# A minibinder interface on an Actinoplanes DUF695 protein

A phenylalanine at the end of an acidic strand marked this site on the DUF695 domain-containing protein from Actinoplanes. The site also took in a short helical stretch and several loops.

Target sequence, possibly one domain of the protein: MTEQAVQIGLDLDGEGLPTSEQVAAVRRLERSIEAAIAADDTGELDGDEFGGGQVTLYLYGPDADRLLASVEQLVKDFPAADRWAELRYGDLDDPSALERRIQL

Starting minibinder, 92 residues: FSKELIEKYPDAIKAIAFEIDLKNLLKTLKEVLEDERYKNMSIEELADFVVGMRPPSELAKADPIIGRLFRQVFKENEERYKEILKEEIKKQ

A model of the two together, with the target as the first chain:
């Protein structure tokens, strides 16, 4: 079975280390995302990474478009300087998988 | 690490990921402890904050399959990391 991916990018408009408030806010967003993907059965939230004033959220599921749709409004509502999604329509080890970037 | 090696030696690969993640956490803790923005945080707050950032390793950034494994191992060990960081802070 092919597994697809959605990476959510959030620009926190900073340099280097985030504030404790920014980390807490991202954690709350993650809990909301987990609830949404469970309710719609669209995938899973694998985790996050903070760096360079940004955070990346890693999501996986069988259909990247449905997965993004299940969480899109939560991401759009999150206060950040910039928001985007990068979709991958194939397994992580498939060099031919199509990729798409969407501004949020 | 290949997908085959991860499947064949899961405990060994997880132990490597744990050690690499811990080294990254300790490096990030040092940076946080040197930054005046966080100087008034309690030991508990500092440990929670550093673990909450989940700083990526260079190895995890180079390979998305390895990155996924590392994030899974990190999630499994968050409380252990917090305890280790609290002990390290007390030594300062």
């Amino acid at each position: 079975m092919t597994e697809q991916a959605v990476q959510i990018g959030l620009d926190l408009d900073g340099e280097g280390l985030p504030t404790s408030e920014q980390v807490a806010a991202v954690r709350r967003l993650e809990r909301s995302i987990e609830a949404a993907i469970a309710a719609d059965d669209t995938g899973e939230l694998d985790g996050d990474e903070f760096g360079g004033g940004q955070v990346t959220l890693y999501l996986y599921g069988p259909d990247a478009d449905r997965l993004l749709a299940s969480v899109e409004q939560l991401v759009k509502d999150f206060p950040a300087a910039d928001r985007w999604a990068e979709l991958r329509y194939g397994d992580l080890d498939d060099p031919s998988a199509l990729e798409r970037r969407i501004q949020l | 690490f290949s997908k085959e090696l991860i499947e064949k030696y899961p405990d060994a690969i997880k132990a490597i990921a744990f050690e690499i993640d811990l080294k990254n956490l300790l490096k990030t803790l040092k940076e946080v402890l040197e930054d005046e923005r966080y100087k008034n945080m309690s030991i508990e707050e500092l440990a929670d904050f550093v673990v909450g950032m989940r700083p990526p390793s260079e190895l995890a950034k180079a390979d998305p399959i390895i990155g996924r494994l590392f994030r899974q191992v990190f999630k499994e060990n968050e409380e252990r990391y917090k305890e280790i960081l609290k002990e390290e802070i007390k030594k300062q």

At the start, binder helix 3 and the loop after it lay against the target around Leu17, Val23 and Phe50, while helix 5 faced the acidic strand and Leu92. Each trial made substitutions in the parent, the best design up to that point. All structures and outcomes here reflect a model's predictions, and none was measured in a laboratory.

## Helices 3 and 5 and the nearby loops

Trial 1 combined Ile65Tyr and Arg68Thr in helix 5, and predicted binding was greatly reduced. In the parent, Ile65 rested on target Leu92 and Asp93, while Arg68 formed salt bridges with target Glu3 and Glu44 and lay against Tyr60. The variant could not be placed reliably. Lost charge pairing or the added bulk of tyrosine could have been responsible.

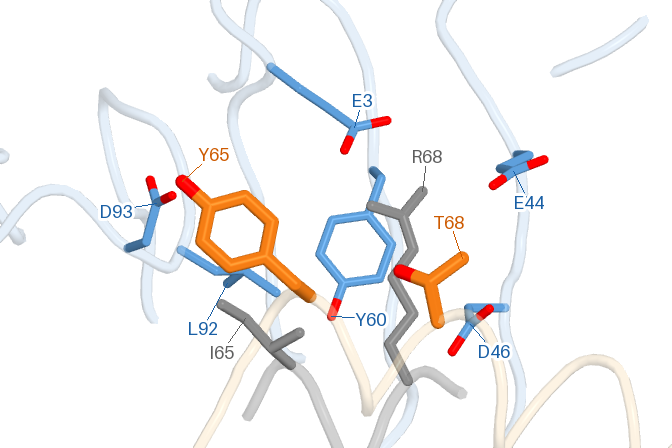
Arg68Thr and Ile65Tyr laid onto the parent's pose, with old side chains gray, new ones orange, and target residues including Glu3, Glu44 and Leu92 blue. In every panel, a dashed line is a polar contact in that particular model; only those that persist from model to model count as bonds in the text.

In trial 2, Phe49Asn and Arg71Gln were predicted to diminish binding sharply. Phe49, in binder helix 3, had covered target Pro18, Thr19, Ser20 and Val23. Arg71, in helix 5, had paired with target Asp46 and Glu49, touched Gly47 and Tyr58, and hydrogen-bonded to Tyr60. No dependable arrangement emerged, and the costs of losing a ring and a charge could not be separated.

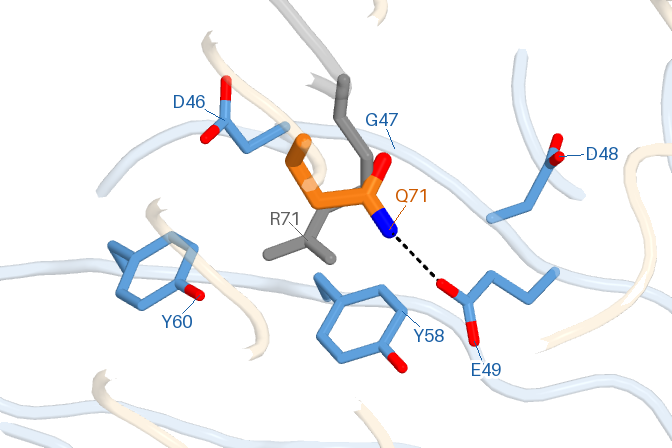
Arg71Gln beside target Asp46, Glu49, Tyr58 and Tyr60.

Trial 3 made the loop substitutions Met41Tyr and Pro56Arg, leaving predicted binding essentially unchanged. Tyr41 hydrogen-bonded to target Ser20, which methionine had only grazed, and Arg56 added a salt bridge to the existing contact with target Glu49. Such exposed polar contacts may have gained little over contact with water. The starting design remained the parent.

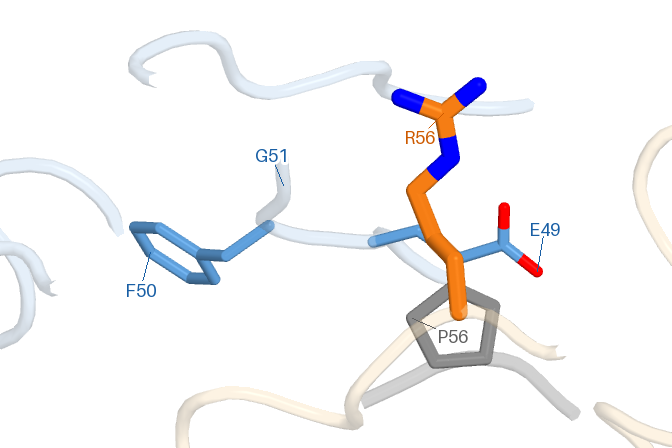
Pro56Arg near target Glu49, Phe50 and Gly51.

With Pro64Tyr and Lys75Val, both in helix 5, trial 4 reduced predicted binding. Pro64 had sat against target Leu92, and Lys75 had donated a hydrogen bond to the backbone of target Leu45. A valine side chain cannot make that bond, and tyrosine needs more room than proline, but the variant's placement was too uncertain to support either explanation.

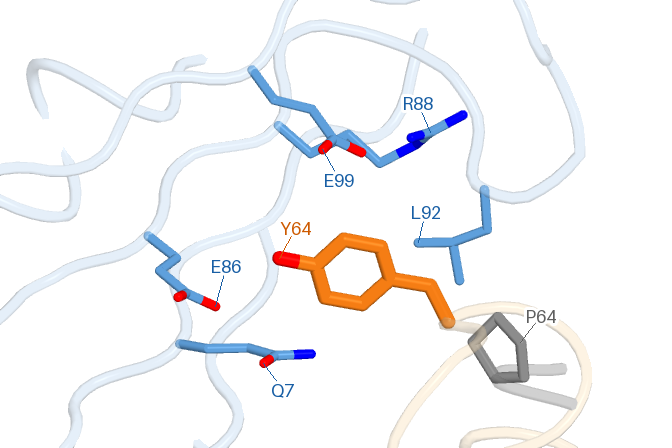
Pro64Tyr with target Gln7, Arg88 and Leu92.

Trial 5 introduced Tyr38Phe and Pro56Ala in the loops and was predicted to boost binding. Phe38 stayed against target Leu17 but, lacking a hydroxyl, lost the hydrogen bond to the target's Pro18 backbone. Ala56 still touched target Glu49 and gained a backbone-to-backbone hydrogen bond with Phe50. Binder Val32 and Arg37 also engaged target Leu17, and Lys75 traded its backbone bond for a salt bridge with target Asp46.

Replacing proline frees a backbone NH, which may have helped, although arginine at the same position had not produced the new bond. Both substitutions were carried forward.

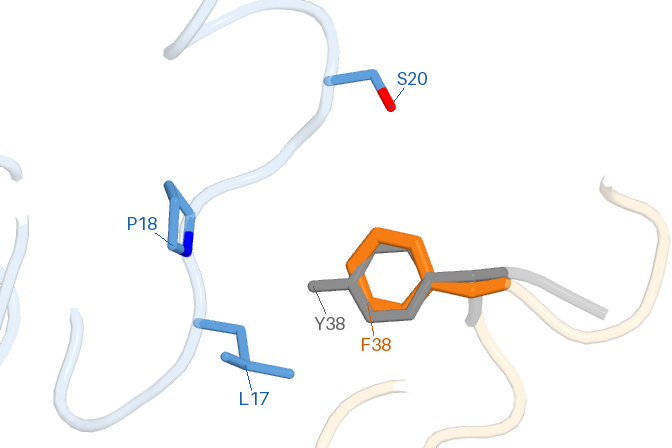
Tyr38Phe beside target Leu17, Pro18 and Ser20.

Phe1Ser and Gly52Asp, in trial 6, improved predicted binding. Binder position 1 made no lasting target contact in either form. In helix 3, Gly52 had only skimmed the target, whereas Asp52 hydrogen-bonded through its backbone to target Arg27. A negative charge near that arginine was plausibly favorable, though no salt bridge appeared in this model and neither substitution was tested alone. This variant became the parent.

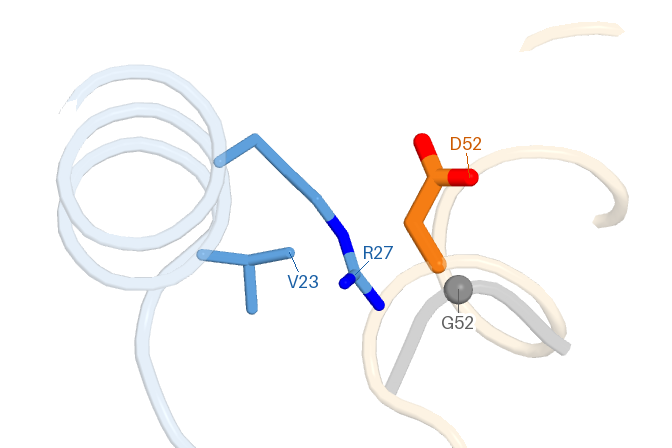
Gly52Asp with target Val23 and Arg27.

## Along the acidic strand

Trial 7 paired Pro55Trp with Arg71Asn, and predicted binding fell steeply. In the binder loop, Trp55 lay against target Phe50 and Gly51, where proline had made little contact. Asn71 kept only the contact with target Gly47, losing the salt bridges to Asp46 and Glu49 and the contacts with Tyr58 and Tyr60. A short, neutral side chain probably served this acidic surface poorly.

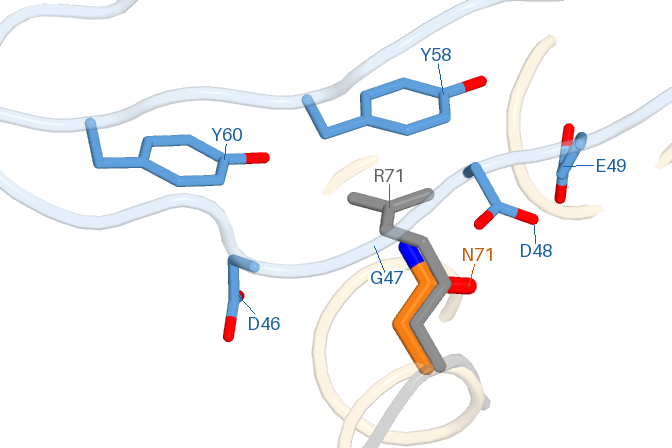
Arg71Asn facing target Asp46, Gly47, Glu49 and Tyr60.

Trial 8, Lys3Tyr with Arg71Met, was predicted to diminish binding. In helix 1, Tyr3 gave up lysine's salt bridge to target Asp93. Met71 reached target Asp46 and Gly47 but made neither arginine's salt bridges nor its hydrogen bond to Tyr60. Length without charge seemed insufficient, although the loss at binder position 3 may have contributed.

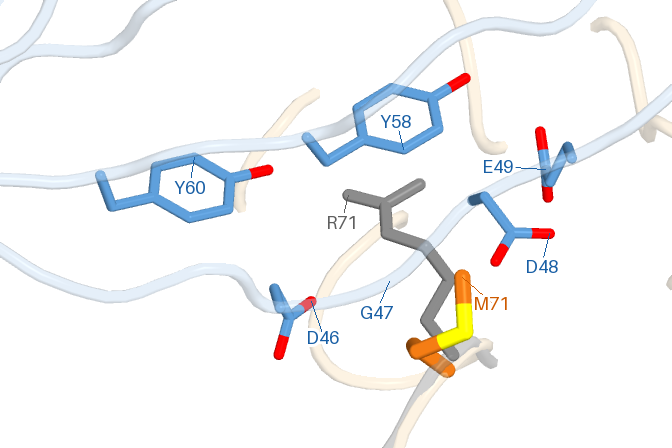
Arg71Met with target Asp46, Gly47, Tyr58 and Tyr60.

In trial 9, the adjacent loop substitutions Arg54Tyr and Pro55Ile were predicted to boost binding. Tyr54 kept the backbone hydrogen bond with target Phe50 but lost arginine's contact with Asp48, and Ile55 settled against Phe50. Binder Asp52 exchanged its backbone bond to target Arg27 for a salt bridge, and binder Met53 reached target Val23.

Better nonpolar coverage may have helped, as may removing an arginine that had sat near the like-charged target Arg27 in the starting design. The pair was kept in the new parent.

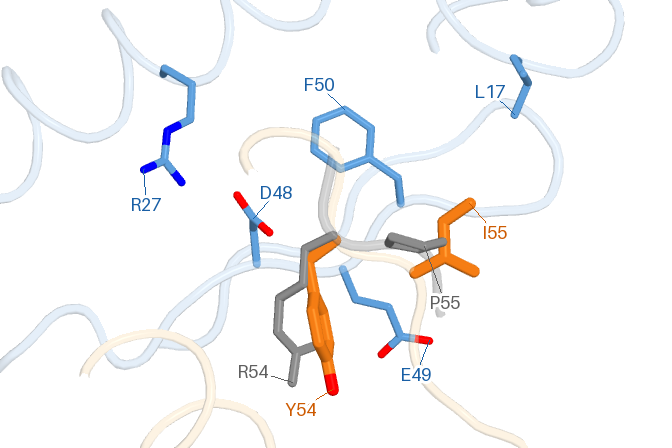
Arg54Tyr and Pro55Ile near target Arg27, Asp48 and Phe50.

## Helix 3 and positions behind the interface

Trial 10 made Phe49Leu and Phe74Leu, which greatly reduced predicted binding. Phe49 had covered target Thr19, Ser20 and Val23, while Phe74, in helix 5, had no consistent target contact. The model found no convincing placement for the variant. The smaller leucines could have weakened either the interface or the binder's internal packing.

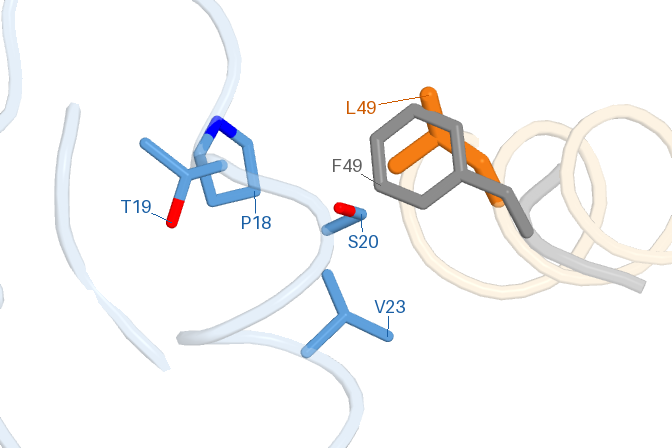
Phe49Leu laid onto the parent's pose, with target Pro18, Thr19, Ser20 and Val23.

After Ile13Met and Glu58Asp in trial 11, predicted binding was about the same. These positions, in binder helices 2 and 4, did not engage the target before or after, and each substitution preserved its residue's general chemistry. Neither was kept.

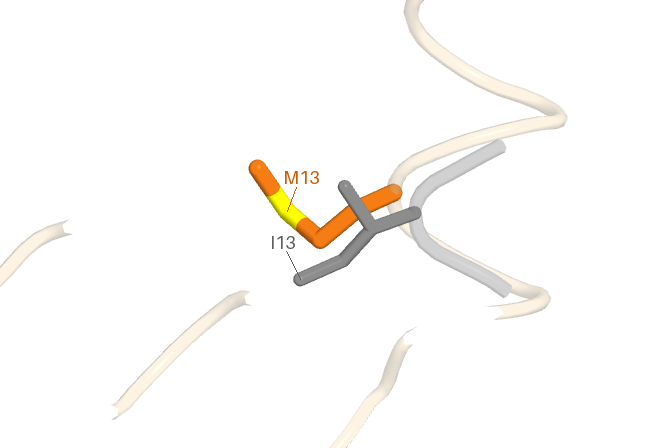
Ile13Met, with no target residue close enough to draw.

Trial 12 brought Leu59Ile in helix 4 and Leu69Phe in helix 5, with no appreciable change in predicted binding. Both positions stayed hydrophobic and neither held a target contact, so the binder apparently accommodated the new shapes. The parent was retained.

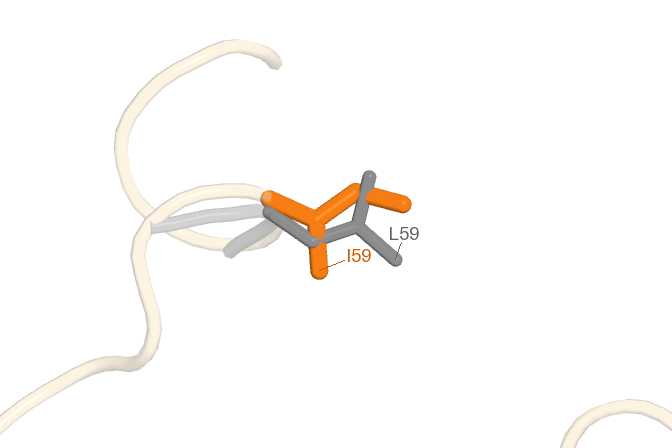
Leu59Ile, with no target residue within drawing distance.

## Charged patches and the helix 3 face

In trial 13, Asp52Gln and Tyr54Met were predicted to diminish binding greatly. Gln52 touched target Val23 and Arg27 and made a backbone hydrogen bond to the latter, but the salt bridge was gone. Met54 preserved the backbone bond with target Phe50. Losing the charge, the aromatic ring or both apparently outweighed a regained salt bridge between binder Arg71 and target Glu49.

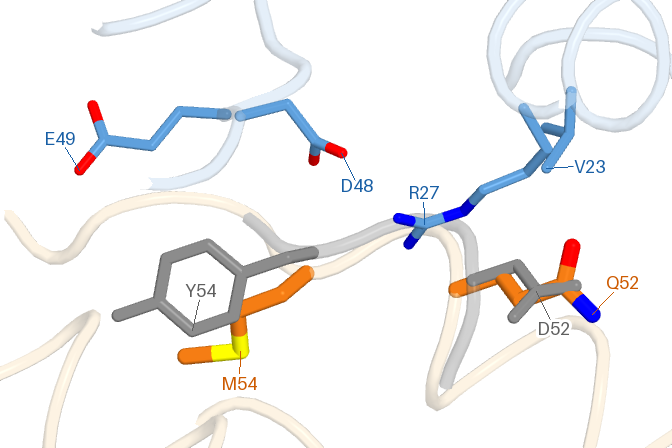
Asp52Gln and Tyr54Met with target Val23, Arg27, Asp48 and Glu49.

Trial 14 put Arg68His and Arg71Thr into helix 5, and predicted binding dropped sharply. In the parent, Arg68 paired with target Glu3, Glu44 and Asp46, and Arg71 with Asp46. The variant had no trustworthy bound arrangement. Threonine and a mostly neutral histidine probably lacked the reach and charge to meet this cluster of acids.

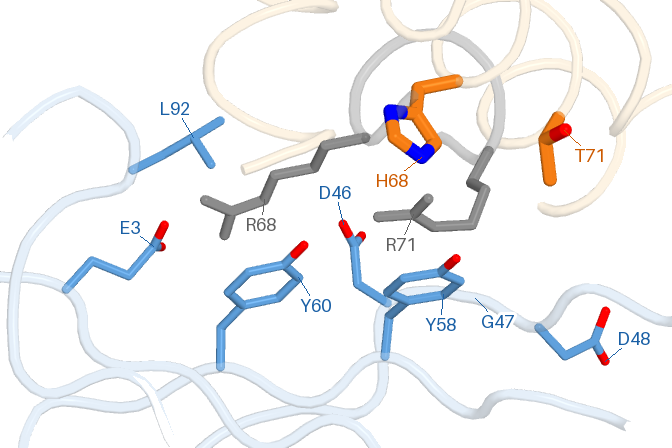
Arg68His and Arg71Thr near target Glu3, Asp46, Tyr58 and Tyr60.

Asp52Ile and Lys61Arg, in trial 15, strongly reduced predicted binding. Ile52 left target Arg27 for Pro18, Ser20 and Val23, while Arg61, in helix 4, formed a salt bridge with target Glu49, which lysine had scarcely reached. The binder shifted, and its Arg37 and Phe38 lost hold of target Leu17. Isoleucine's preference for a less polar patch may have encouraged the move.

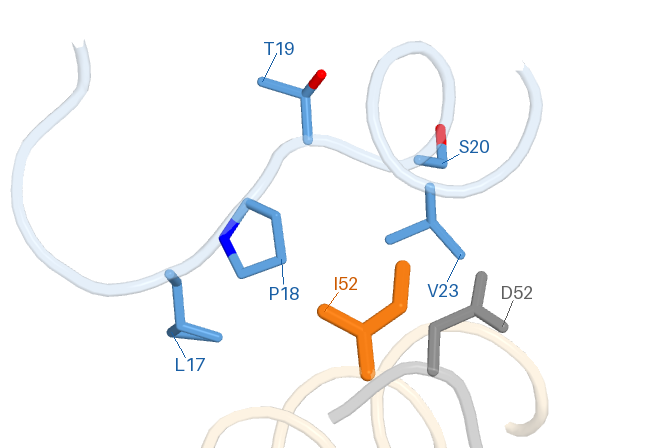
Asp52Ile, with the parent laid onto the new pose, beside target Leu17, Pro18, Ser20 and Val23.

Trial 16 combined Asp52Gln with Tyr54Phe and was predicted to diminish binding. Gln52 again lacked the salt bridge to target Arg27. Phe54 kept the backbone bond and lay against target Asp48 and Glu49, while binder Ile55 came away from target Phe50. The setback was smaller than in trial 13, which differed only at position 54, so phenylalanine suited this background better than methionine, perhaps through its broader contact with the strand.

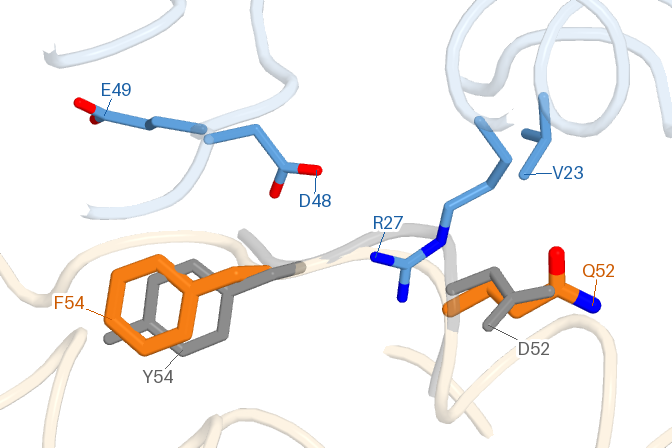
Asp52Gln and Tyr54Phe with target Val23, Arg27, Asp48 and Glu49.

With Asp11Glu and Phe49Leu in trial 17, predicted binding was effectively unchanged. Position 11, in binder helix 2, stayed out of the interface, and Leu49 held target Ser20 and Val23 but not Thr19. Binder Ser2 gained hydrogen bonds to target Glu44 and Asp46, while binder Lys3 lost its pairing with target Asp93. Tolerance of Leu49 here suggested that trial 10's loss came from Phe74Leu or from the two leucines together. The parent stayed in place.

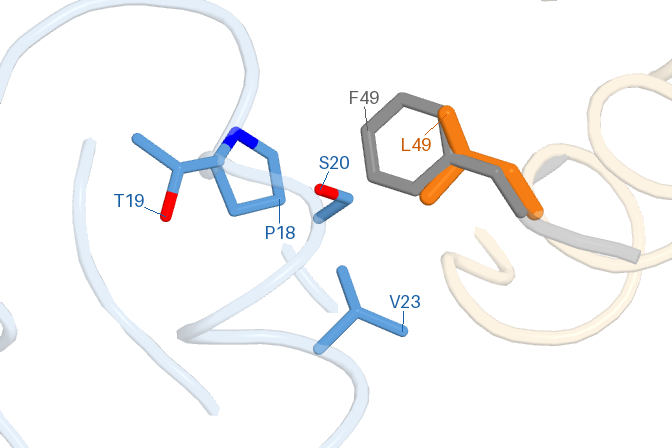
Phe49Leu beside target Pro18, Thr19, Ser20 and Val23.

## The whole interface

The best design came from trial 9 and carried Phe1Ser, Tyr38Phe, Gly52Asp, Arg54Tyr, Pro55Ile and Pro56Ala. Its interface was modelled with confidence, and its predicted binding was greatly improved over the start.

Final sequence: SSKELIEKYPDAIKAIAFEIDLKNLLKTLKEVLEDERFKNMSIEELADFVVDMYIASELAKADPIIGRLFRQVFKENEERYKEILKEEIKKQ

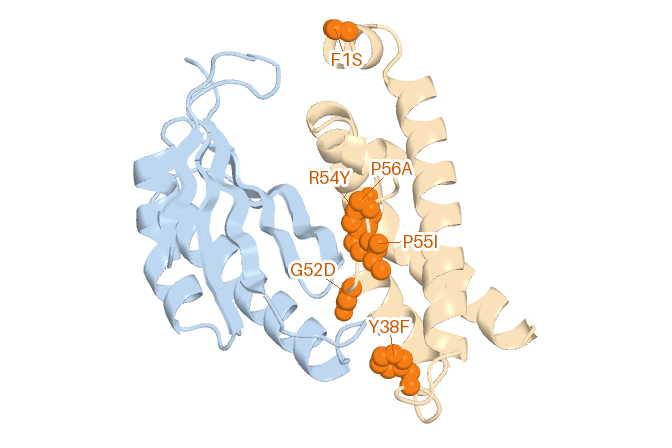
The final complex, with the target pale blue, the binder pale orange, and side chains that differ from the start as orange spheres.

The predictions favored long, positive side chains on binder helix 5, with Arg68 and Arg71 facing the target's Glu3, Glu44, Asp46 and Tyr60. Every variant that replaced either arginine fared worse, although each carried a second substitution.

Around target Phe50, they favored a binder loop offering a backbone hydrogen bond and nonpolar cover: Met53, an aromatic residue at 54, Ile55 and a small Ala56. Binder position 52 did best as an aspartate opposite target Arg27. Binder Phe38 covered target Leu17, and a hydrophobic residue at 49, phenylalanine or apparently leucine, covered target Ser20 and Val23.

The predictions argued against neutralizing the helix 5 arginines, replacing Asp52 with glutamine or isoleucine and, less certainly, altering binder Pro64, Ile65, Phe74 or Lys75. They also gave little reason to add exposed salt bridges to target Glu49, especially at the expense of the charge pairs already in place.